The nanobody covered a helical surface on a DUF222 domain-containing protein from Mycobacteriales, where an exposed tryptophan and phenylalanine lay among small and charged side chains.

Target sequence: MTLIMNKQLAWELADQLGADMSDEERTAVFVTLGSGDHTAAIHRLINIATKCRHSLPIGTAKRFHAWAHAHHLQDRYAQILARIEAACITEAGLMHEARDGVRATDL

Starting nanobody: EVQLVESGGGVVQPGGSLRLSCVASRITVSSSAMAWYRQTPGNQRDWLATISRGGYLGYADSVKGRFTVSRDNAKNTVYLQMNSLRPEDTALYYCRDPMNDYWGQGTLVTVSS

Modelled complex:
């Protein structure tokens, strides 16, 4: 479960952040993803997202939240996880028919 | 079953160009990331280029400016345009779907005078 979650989250983040990455950042991310080190790729991508203040679609944010808890990273990502939790409360009130990606949370 | 079939390899002189094709079946290339790798004897496969689902491109420093990855969704095909080829580009070239870990069988490129 953890390896599958890592891979899916890593590639999803790469897709969401593609426009925010420089050429050098994209090279490093794709090399890391290609080598199979999805955990390192996720850390790289989250660092890019927070530096650029990129908003993640709520579905991607929920996957990151689950990943961070599964890896016991609650302290490292405490502020980001709190923002995701707050966004999920708001989104739950609206999400019965809403599409993913409209309500995003800043990292 | 998913198949990735590379073609377009061959023998070319230094400074020459080749375009490799990777035709996919049972997957949609626009719904996955697609990548090119190459391998020389006795070495691991080296990453060269990736096109993400969203169309974002990444290149290894060794090929940046010389190689271009692209995709034709209507033909379910990914391309690697290789320009200014050098003898060190001689290798077996592989197409890969790294999200699902599918590999093609490879196409040989030989750059020789």
């Amino acid at each position: 479960m953890t390896l599958i979650m890592n891979k899916q989250l890593a590639w999803e983040l790469a897709d969401q952040l593609g426009a925010d990455m420089s050429d050098e950042e994209r090279t490093a991310v794709f090399v890391t993803l290609g080598s199979g080190d999805h955990t390192a790729a996720i850390h790289r991508l989250i660092n890019i997202a927070t530096k650029c203040r990129h908003s993640l679609p709520i579905g991607t944010a929920k996957r990151f939240h689950a990943w961070a808890h599964a890896h016991h990273l609650q302290d490292r990502y405490a502020q980001i996880l709190a923002r995701i939790e707050a966004a999920c409360i708001t989104e739950a009130g609206l999400m019965h028919e809403a599409r993913d990606g409209v309500r995003a949370t800043d990292l | 079953e998913v198949q990735l079939v590379e073609s377009g390899g061959g023998v070319v002189q230094p400074g020459g160009s080749l375009r490799l094709s990777c035709v996919a079946s049972r997957i949609t290339v626009s719904s996955s990331a697609m990548a090119w790798y190459r391998q020389t004897p006795g070495n691991q496969r080296d990453w060269l280029a990736t096109i993400s689902r969203g169309g974002y491109l990444g290149y290894a420093d060794s090929v940046k400016g010389r190689f271009t990855v692209s995709r034709d969704n209507a033909k379910n095909t990914v391309y690697l345009q290789m320009n200014s080829l050098r003898p060190e580009d001689t290798a077996l070239y592989y197409c890969r779907d790294p999200m699902n870990d599918y590999w093609g069988q490879g196409t040989l490129v030989t750059v020789s005078s």

Every structure and every effect of an edit was computed, not measured. Numbering runs sequentially along each chain, and residues are the binder's unless assigned to the target.

In the starting model, A33 of CDR1 and P98 and M99 of CDR3 gathered around target W11, while framework W47 covered target T27, F30 and V31. CDR2 stretched from target D15 to F30.

## Round 1: Y56T

Y56 in CDR2 lay against target G18 and A19. Replacing it with threonine was predicted to destabilize the complex greatly, and no reliable pose emerged. A short side chain probably could not cover this patch of small residues as the ring had.

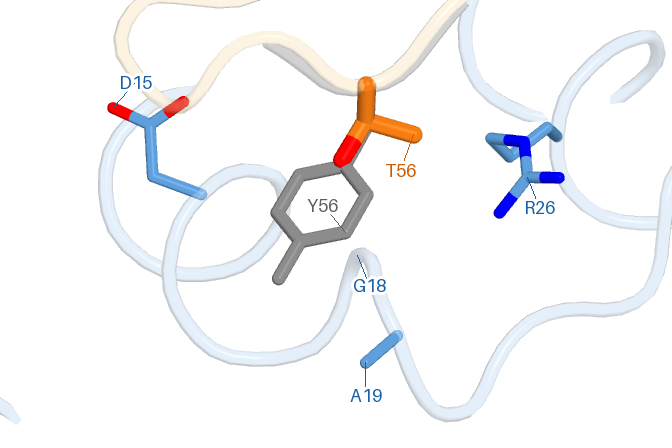
Y56T near target D15, G18, A19 and R26, with the old side chain gray, the new one orange and target residues blue. Each close-up shows one of several predicted models, with close polar atoms joined by dashes; the text goes by what most predictions agree on, which may be fewer bonds.

## Round 2: A33V and L57T

A33 touched target W11, and L57 in CDR2 made a backbone hydrogen bond to target R26. Together the edits were predicted to be strongly destabilizing, leaving the binder's placement uncertain. Valine may have crowded the tryptophan, but neither edit was tested alone.

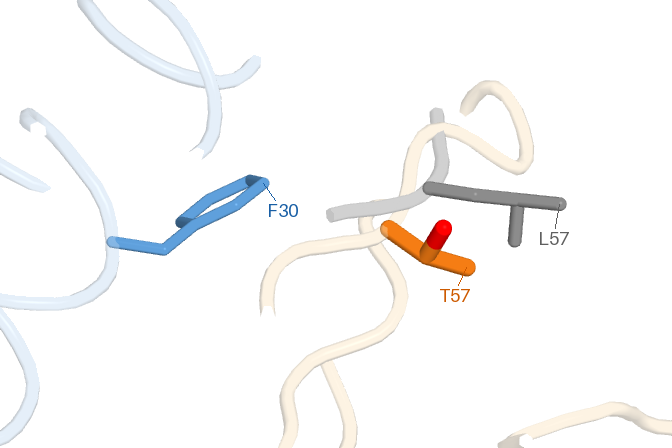
L57T with target F30.

## Round 3: G54L and P98H

G54 in CDR2 only grazed target D15, while P98 rested on target W11. This pair was predicted to stabilize the complex and became the current lead. L54 packed against target D15, and H98 kept the tryptophan contact while adding a backbone hydrogen bond to target K7. Either gain could have been responsible.

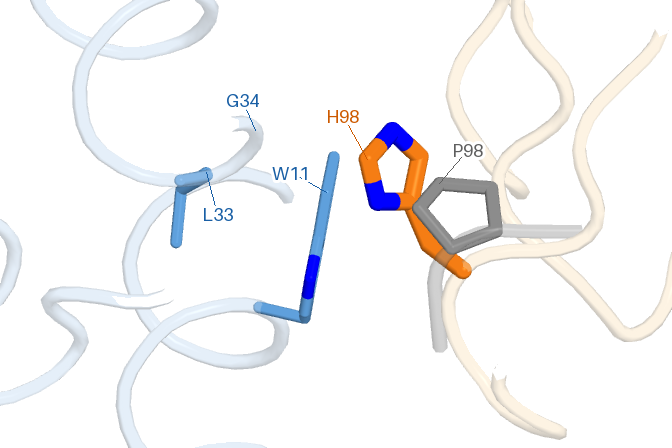
P98H with target W11, L33 and G34.

## Round 4: N100L and D101I

In CDR3, N100 brushed target K7 and D101 formed a salt bridge with it. Making both hydrophobic brought a large predicted destabilization, with no dependable pose. Removing the lysine's charge partner was a plausible cause.

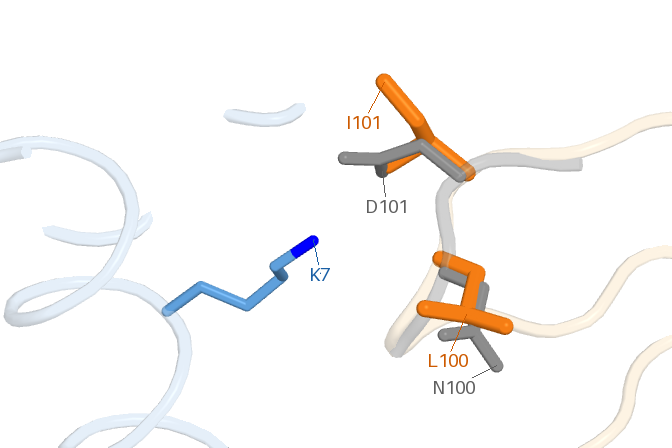
N100L and D101I beside target K7.

## Round 5: G58K

G58 in CDR2 made glancing contact with target R26 and F30. Lysine here was predicted to destabilize the complex severely. The binder could not be placed with confidence, perhaps because a long, positive side chain fitted poorly so near the arginine.

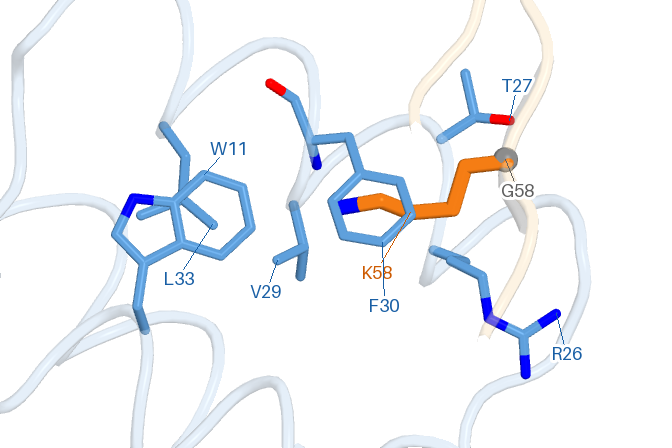
G58K among target W11, R26, T27 and F30.

## Round 6: T50A

T50 in CDR2 touched both target W11 and F30. Trimming it to alanine was predicted to destabilize the complex. A50 reached only the phenylalanine, and the surroundings shifted: Y59 and R96 lost hydrogen bonds to target T27 and G34, respectively, while Y37 gained one to that glycine. Threonine seemed better sized to span the two rings.

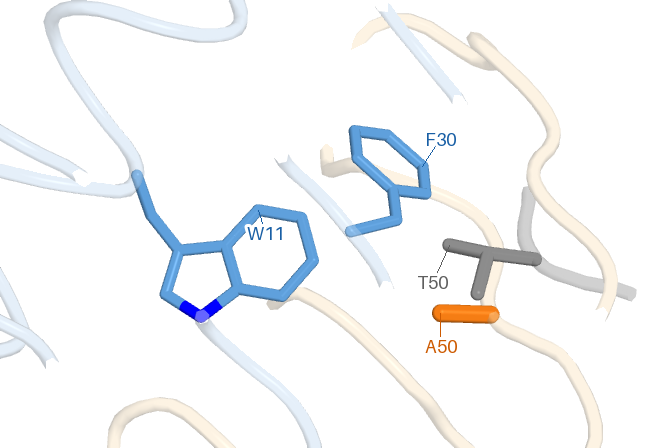
T50A with target W11 and F30.

## Round 7: G58S and N100D

Both original residues made only marginal contact, G58 with target R26 and F30, and N100 with target K7. The prediction was a strongly destabilized complex without a trustworthy pose. Position 58 may have needed glycine's compactness or backbone freedom, though the new aspartate could also have contributed.

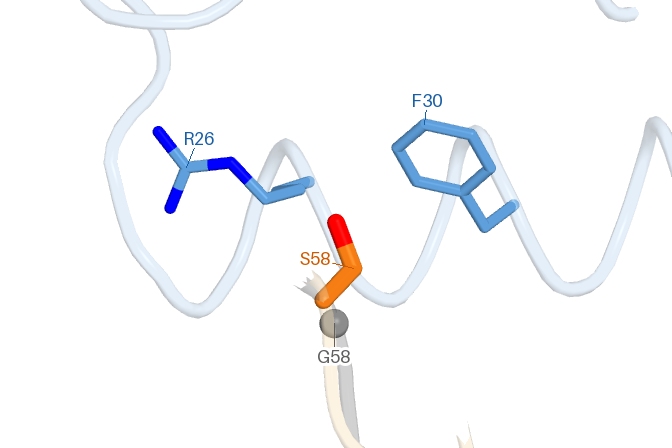
G58S near target R26 and F30.

## Round 8: R53Y and G58L

R53 in CDR2 leaned on target D15 and formed a salt bridge with it, while G58 skimmed target R26 and F30. These edits were predicted to destabilize the complex greatly, and its geometry was unresolved. Lost charge pairing and added bulk at position 58 were both plausible causes.

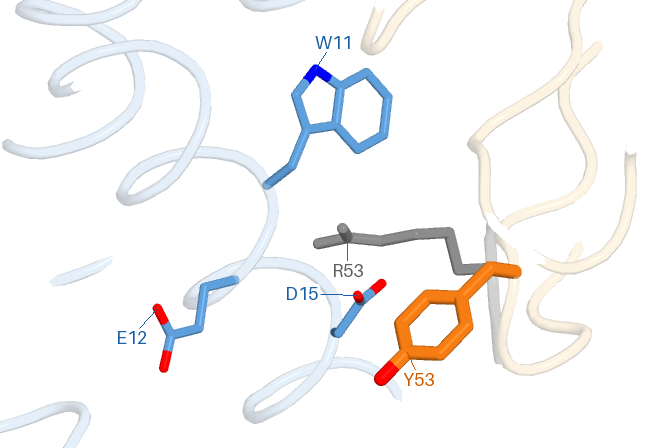
R53Y with target W11, E12 and D15.

## Round 9: T50Y and H98M

T50 spanned target W11 and F30, and H98 touched target W11 and made a backbone hydrogen bond to target K7. The combination was predicted to be destabilizing. Y50 lay against target R26 and F30, while M98 kept only the tryptophan contact. The D101 salt bridge and W47's contact with target F30 also disappeared, losses that apparently outweighed new contacts from S52 and Y56.

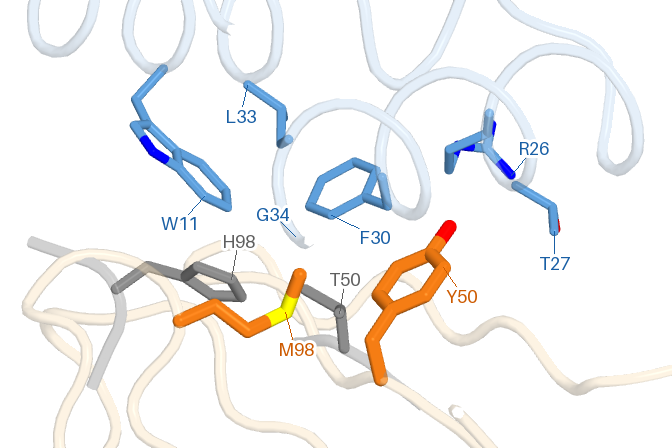
T50Y and H98M with target W11, R26, F30 and L33.

## Round 10: R53F and D101L

R53 and D101 formed salt bridges to target D15 and K7, respectively. Hydrophobic replacements were predicted to destabilize the complex heavily. No convincing pose remained, presumably because neither new side chain could pair with a charge.

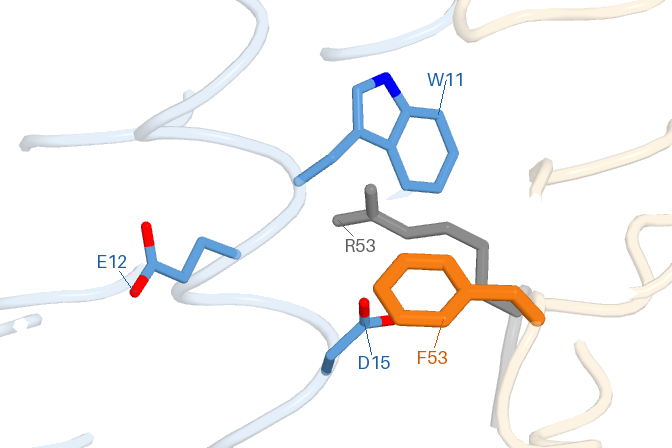
R53F with target W11, E12 and D15.

## Round 11: Y56G and L57I

Y56 covered target G18 and A19, and L57 held target R26 through a backbone hydrogen bond. The predicted effect was to destabilize the complex. G56 only brushed target F30, and I57 scarcely reached target R26 and F30. Losing the ring may have loosened this stretch of CDR2.

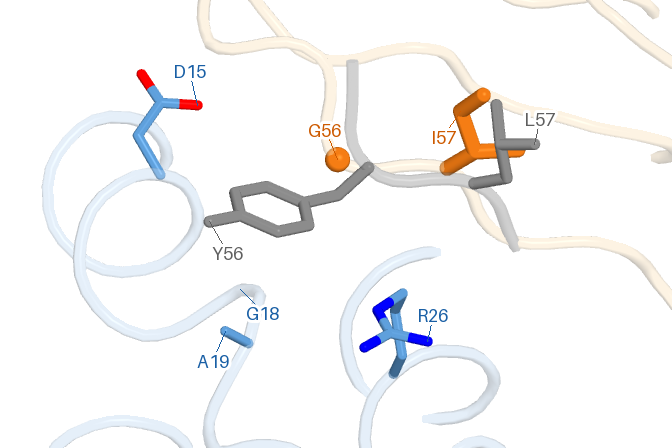
Y56G and L57I near target D15, G18, A19 and R26.

## Round 12: V29I and S52T

V29 in CDR1 had no consistent contact with the target, and S52 in CDR2 just reached target D15. The edits were predicted to stabilize the complex, and both joined the current lead.

T52 hydrogen-bonded to target D15 and packed against target W11 and F30. L54 gained a backbone hydrogen bond to the same aspartate, Y56 settled against it, and K64 paired with target D23, although Y59 lost its bond to target T27. Since I29 still made no steady contact, threonine's combination of hydroxyl and methyl was the likelier explanation, but it was not isolated.

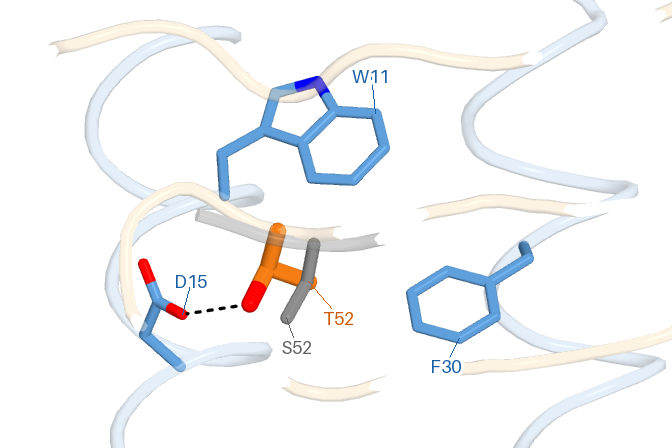
S52T with target W11, D15 and F30.

## Round 13: T52L

T52 now linked target D15 with the rings of target W11 and F30. A large predicted destabilization followed the change to leucine, with no reliable placement. Leucine lacked the hydroxyl and was probably too big for the space.

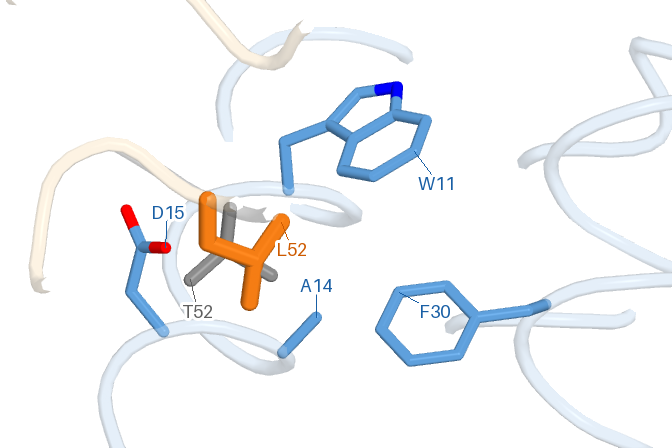
T52L among target W11, A14, D15 and F30.

## Round 14: R53H

In the current lead, R53 formed salt bridges with target E12 and D15. Histidine was predicted to destabilize the complex sharply. H53 hardly reached the aspartate, and Y56 left it for new contacts with target G18 and R26. As the tyrosine and phenylalanine variants had hinted, this position seemed to need arginine's length and charge.

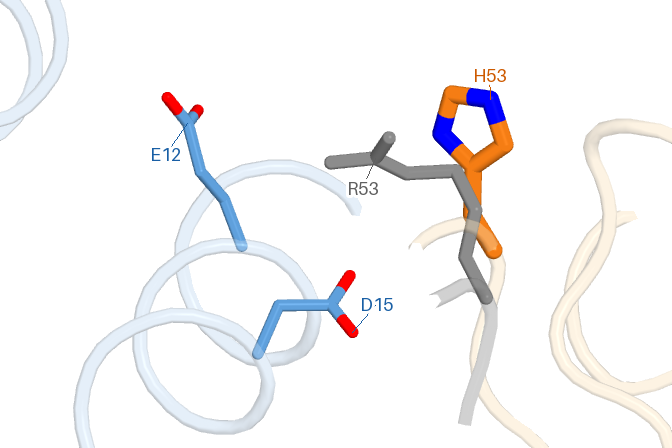
R53H beside target E12 and D15.

## Round 15: L57I

L57 made a backbone hydrogen bond to target R26. Isoleucine alone was predicted to stabilize the complex and was carried into the current lead. I57 kept the bond, Y56 gained packing against target R26, and Y59 recovered its backbone bond to target T27. The β-branched side chain may have steadied the local backbone. This pointed toward Y56G as the problem in round 11, although the background differed.

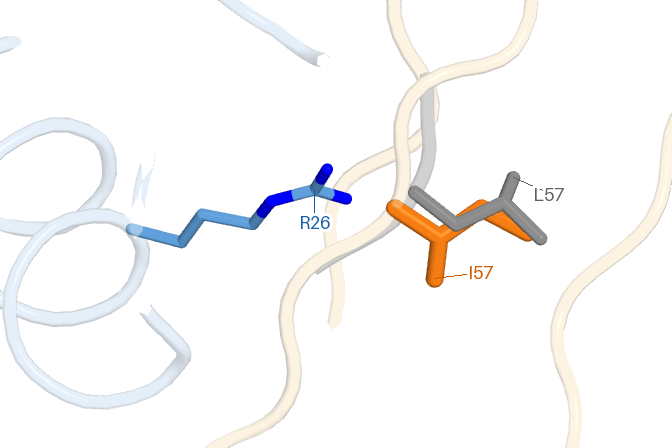
L57I beside target R26.

## Round 16: T50Y

T50 still touched target W11 and F30. Tyrosine, now on its own, was predicted to be strongly destabilizing and gave no dependable pose. Its ring probably fitted poorly between the target's two, though the contacts did not explain why the penalty was milder in round 9.

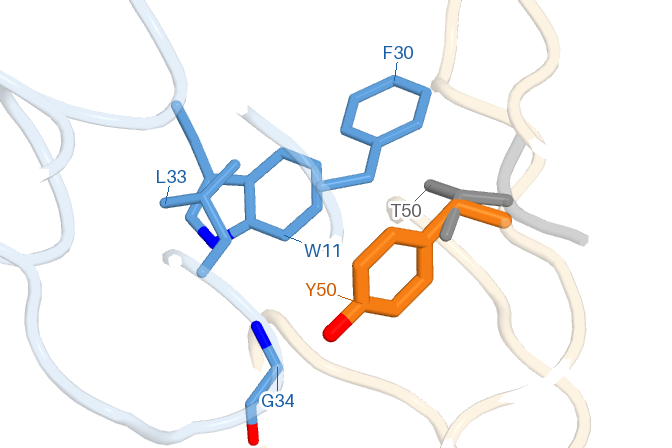
T50Y with target W11, F30, L33 and G34.

## Round 17: I57D and H98I

I57 and H98 made backbone hydrogen bonds to target R26 and K7, respectively, and H98 also lay on target W11. The pair was predicted to destabilize the complex greatly. All those contacts survived, but D101 lost its salt bridge to target K7, as it had when H98 was replaced in round 9. Histidine may have helped position CDR3, although the aspartate's share remained unknown.

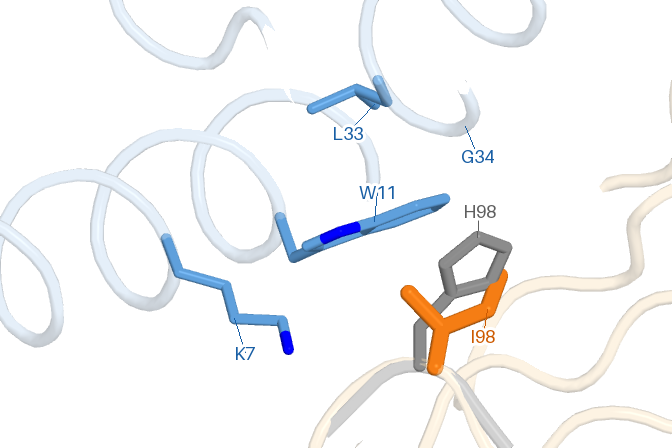
H98I with target K7, W11, L33 and G34.

## What this surface favored

The best design carried V29I, S52T, G54L, L57I and P98H, and was predicted to form a far more stable complex than the starting nanobody, with a confidently modelled interface.

Final nanobody: EVQLVESGGGVVQPGGSLRLSCVASRITISSSAMAWYRQTPGNQRDWLATITRLGYIGYADSVKGRFTVSRDNAKNTVYLQMNSLRPEDTALYYCRDHMNDYWGQGTLVTVSS

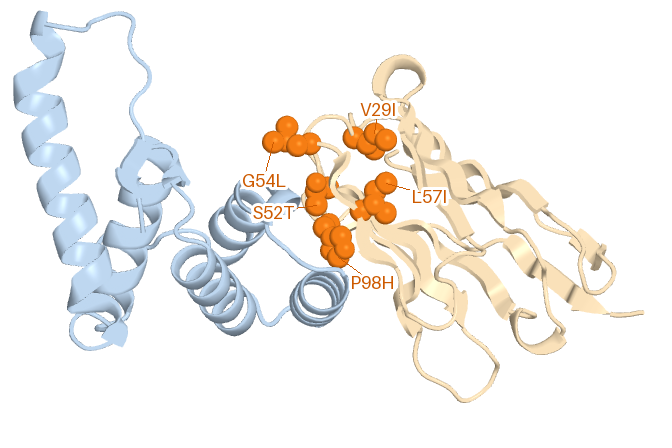
The whole final complex, with the target pale blue, the binder pale orange and side chains that differ from the start as orange spheres.

The predictions favored close packing around target W11 and F30, supplied by A33, W47, T50, T52, H98 and M99. Threonine suited both 50 and 52, with the latter also bonding to target D15. Around that core, they favored a long positive side chain at 53 for target D15, an acid at 101 for target K7, and an aromatic ring at 56 over target G18 and A19. Hydrogen bonds involving the backbone, from L54, I57, Y59, R96 and H98, completed the interface, with isoleucine preferred to leucine at 57.

The predictions argued against shrinking 50 or 56, adding bulk at 50 or 52, replacing G58 or H98, and trading the salt bridges for hydrophobic side chains, although the evidence at 98 and 101 came only from paired edits.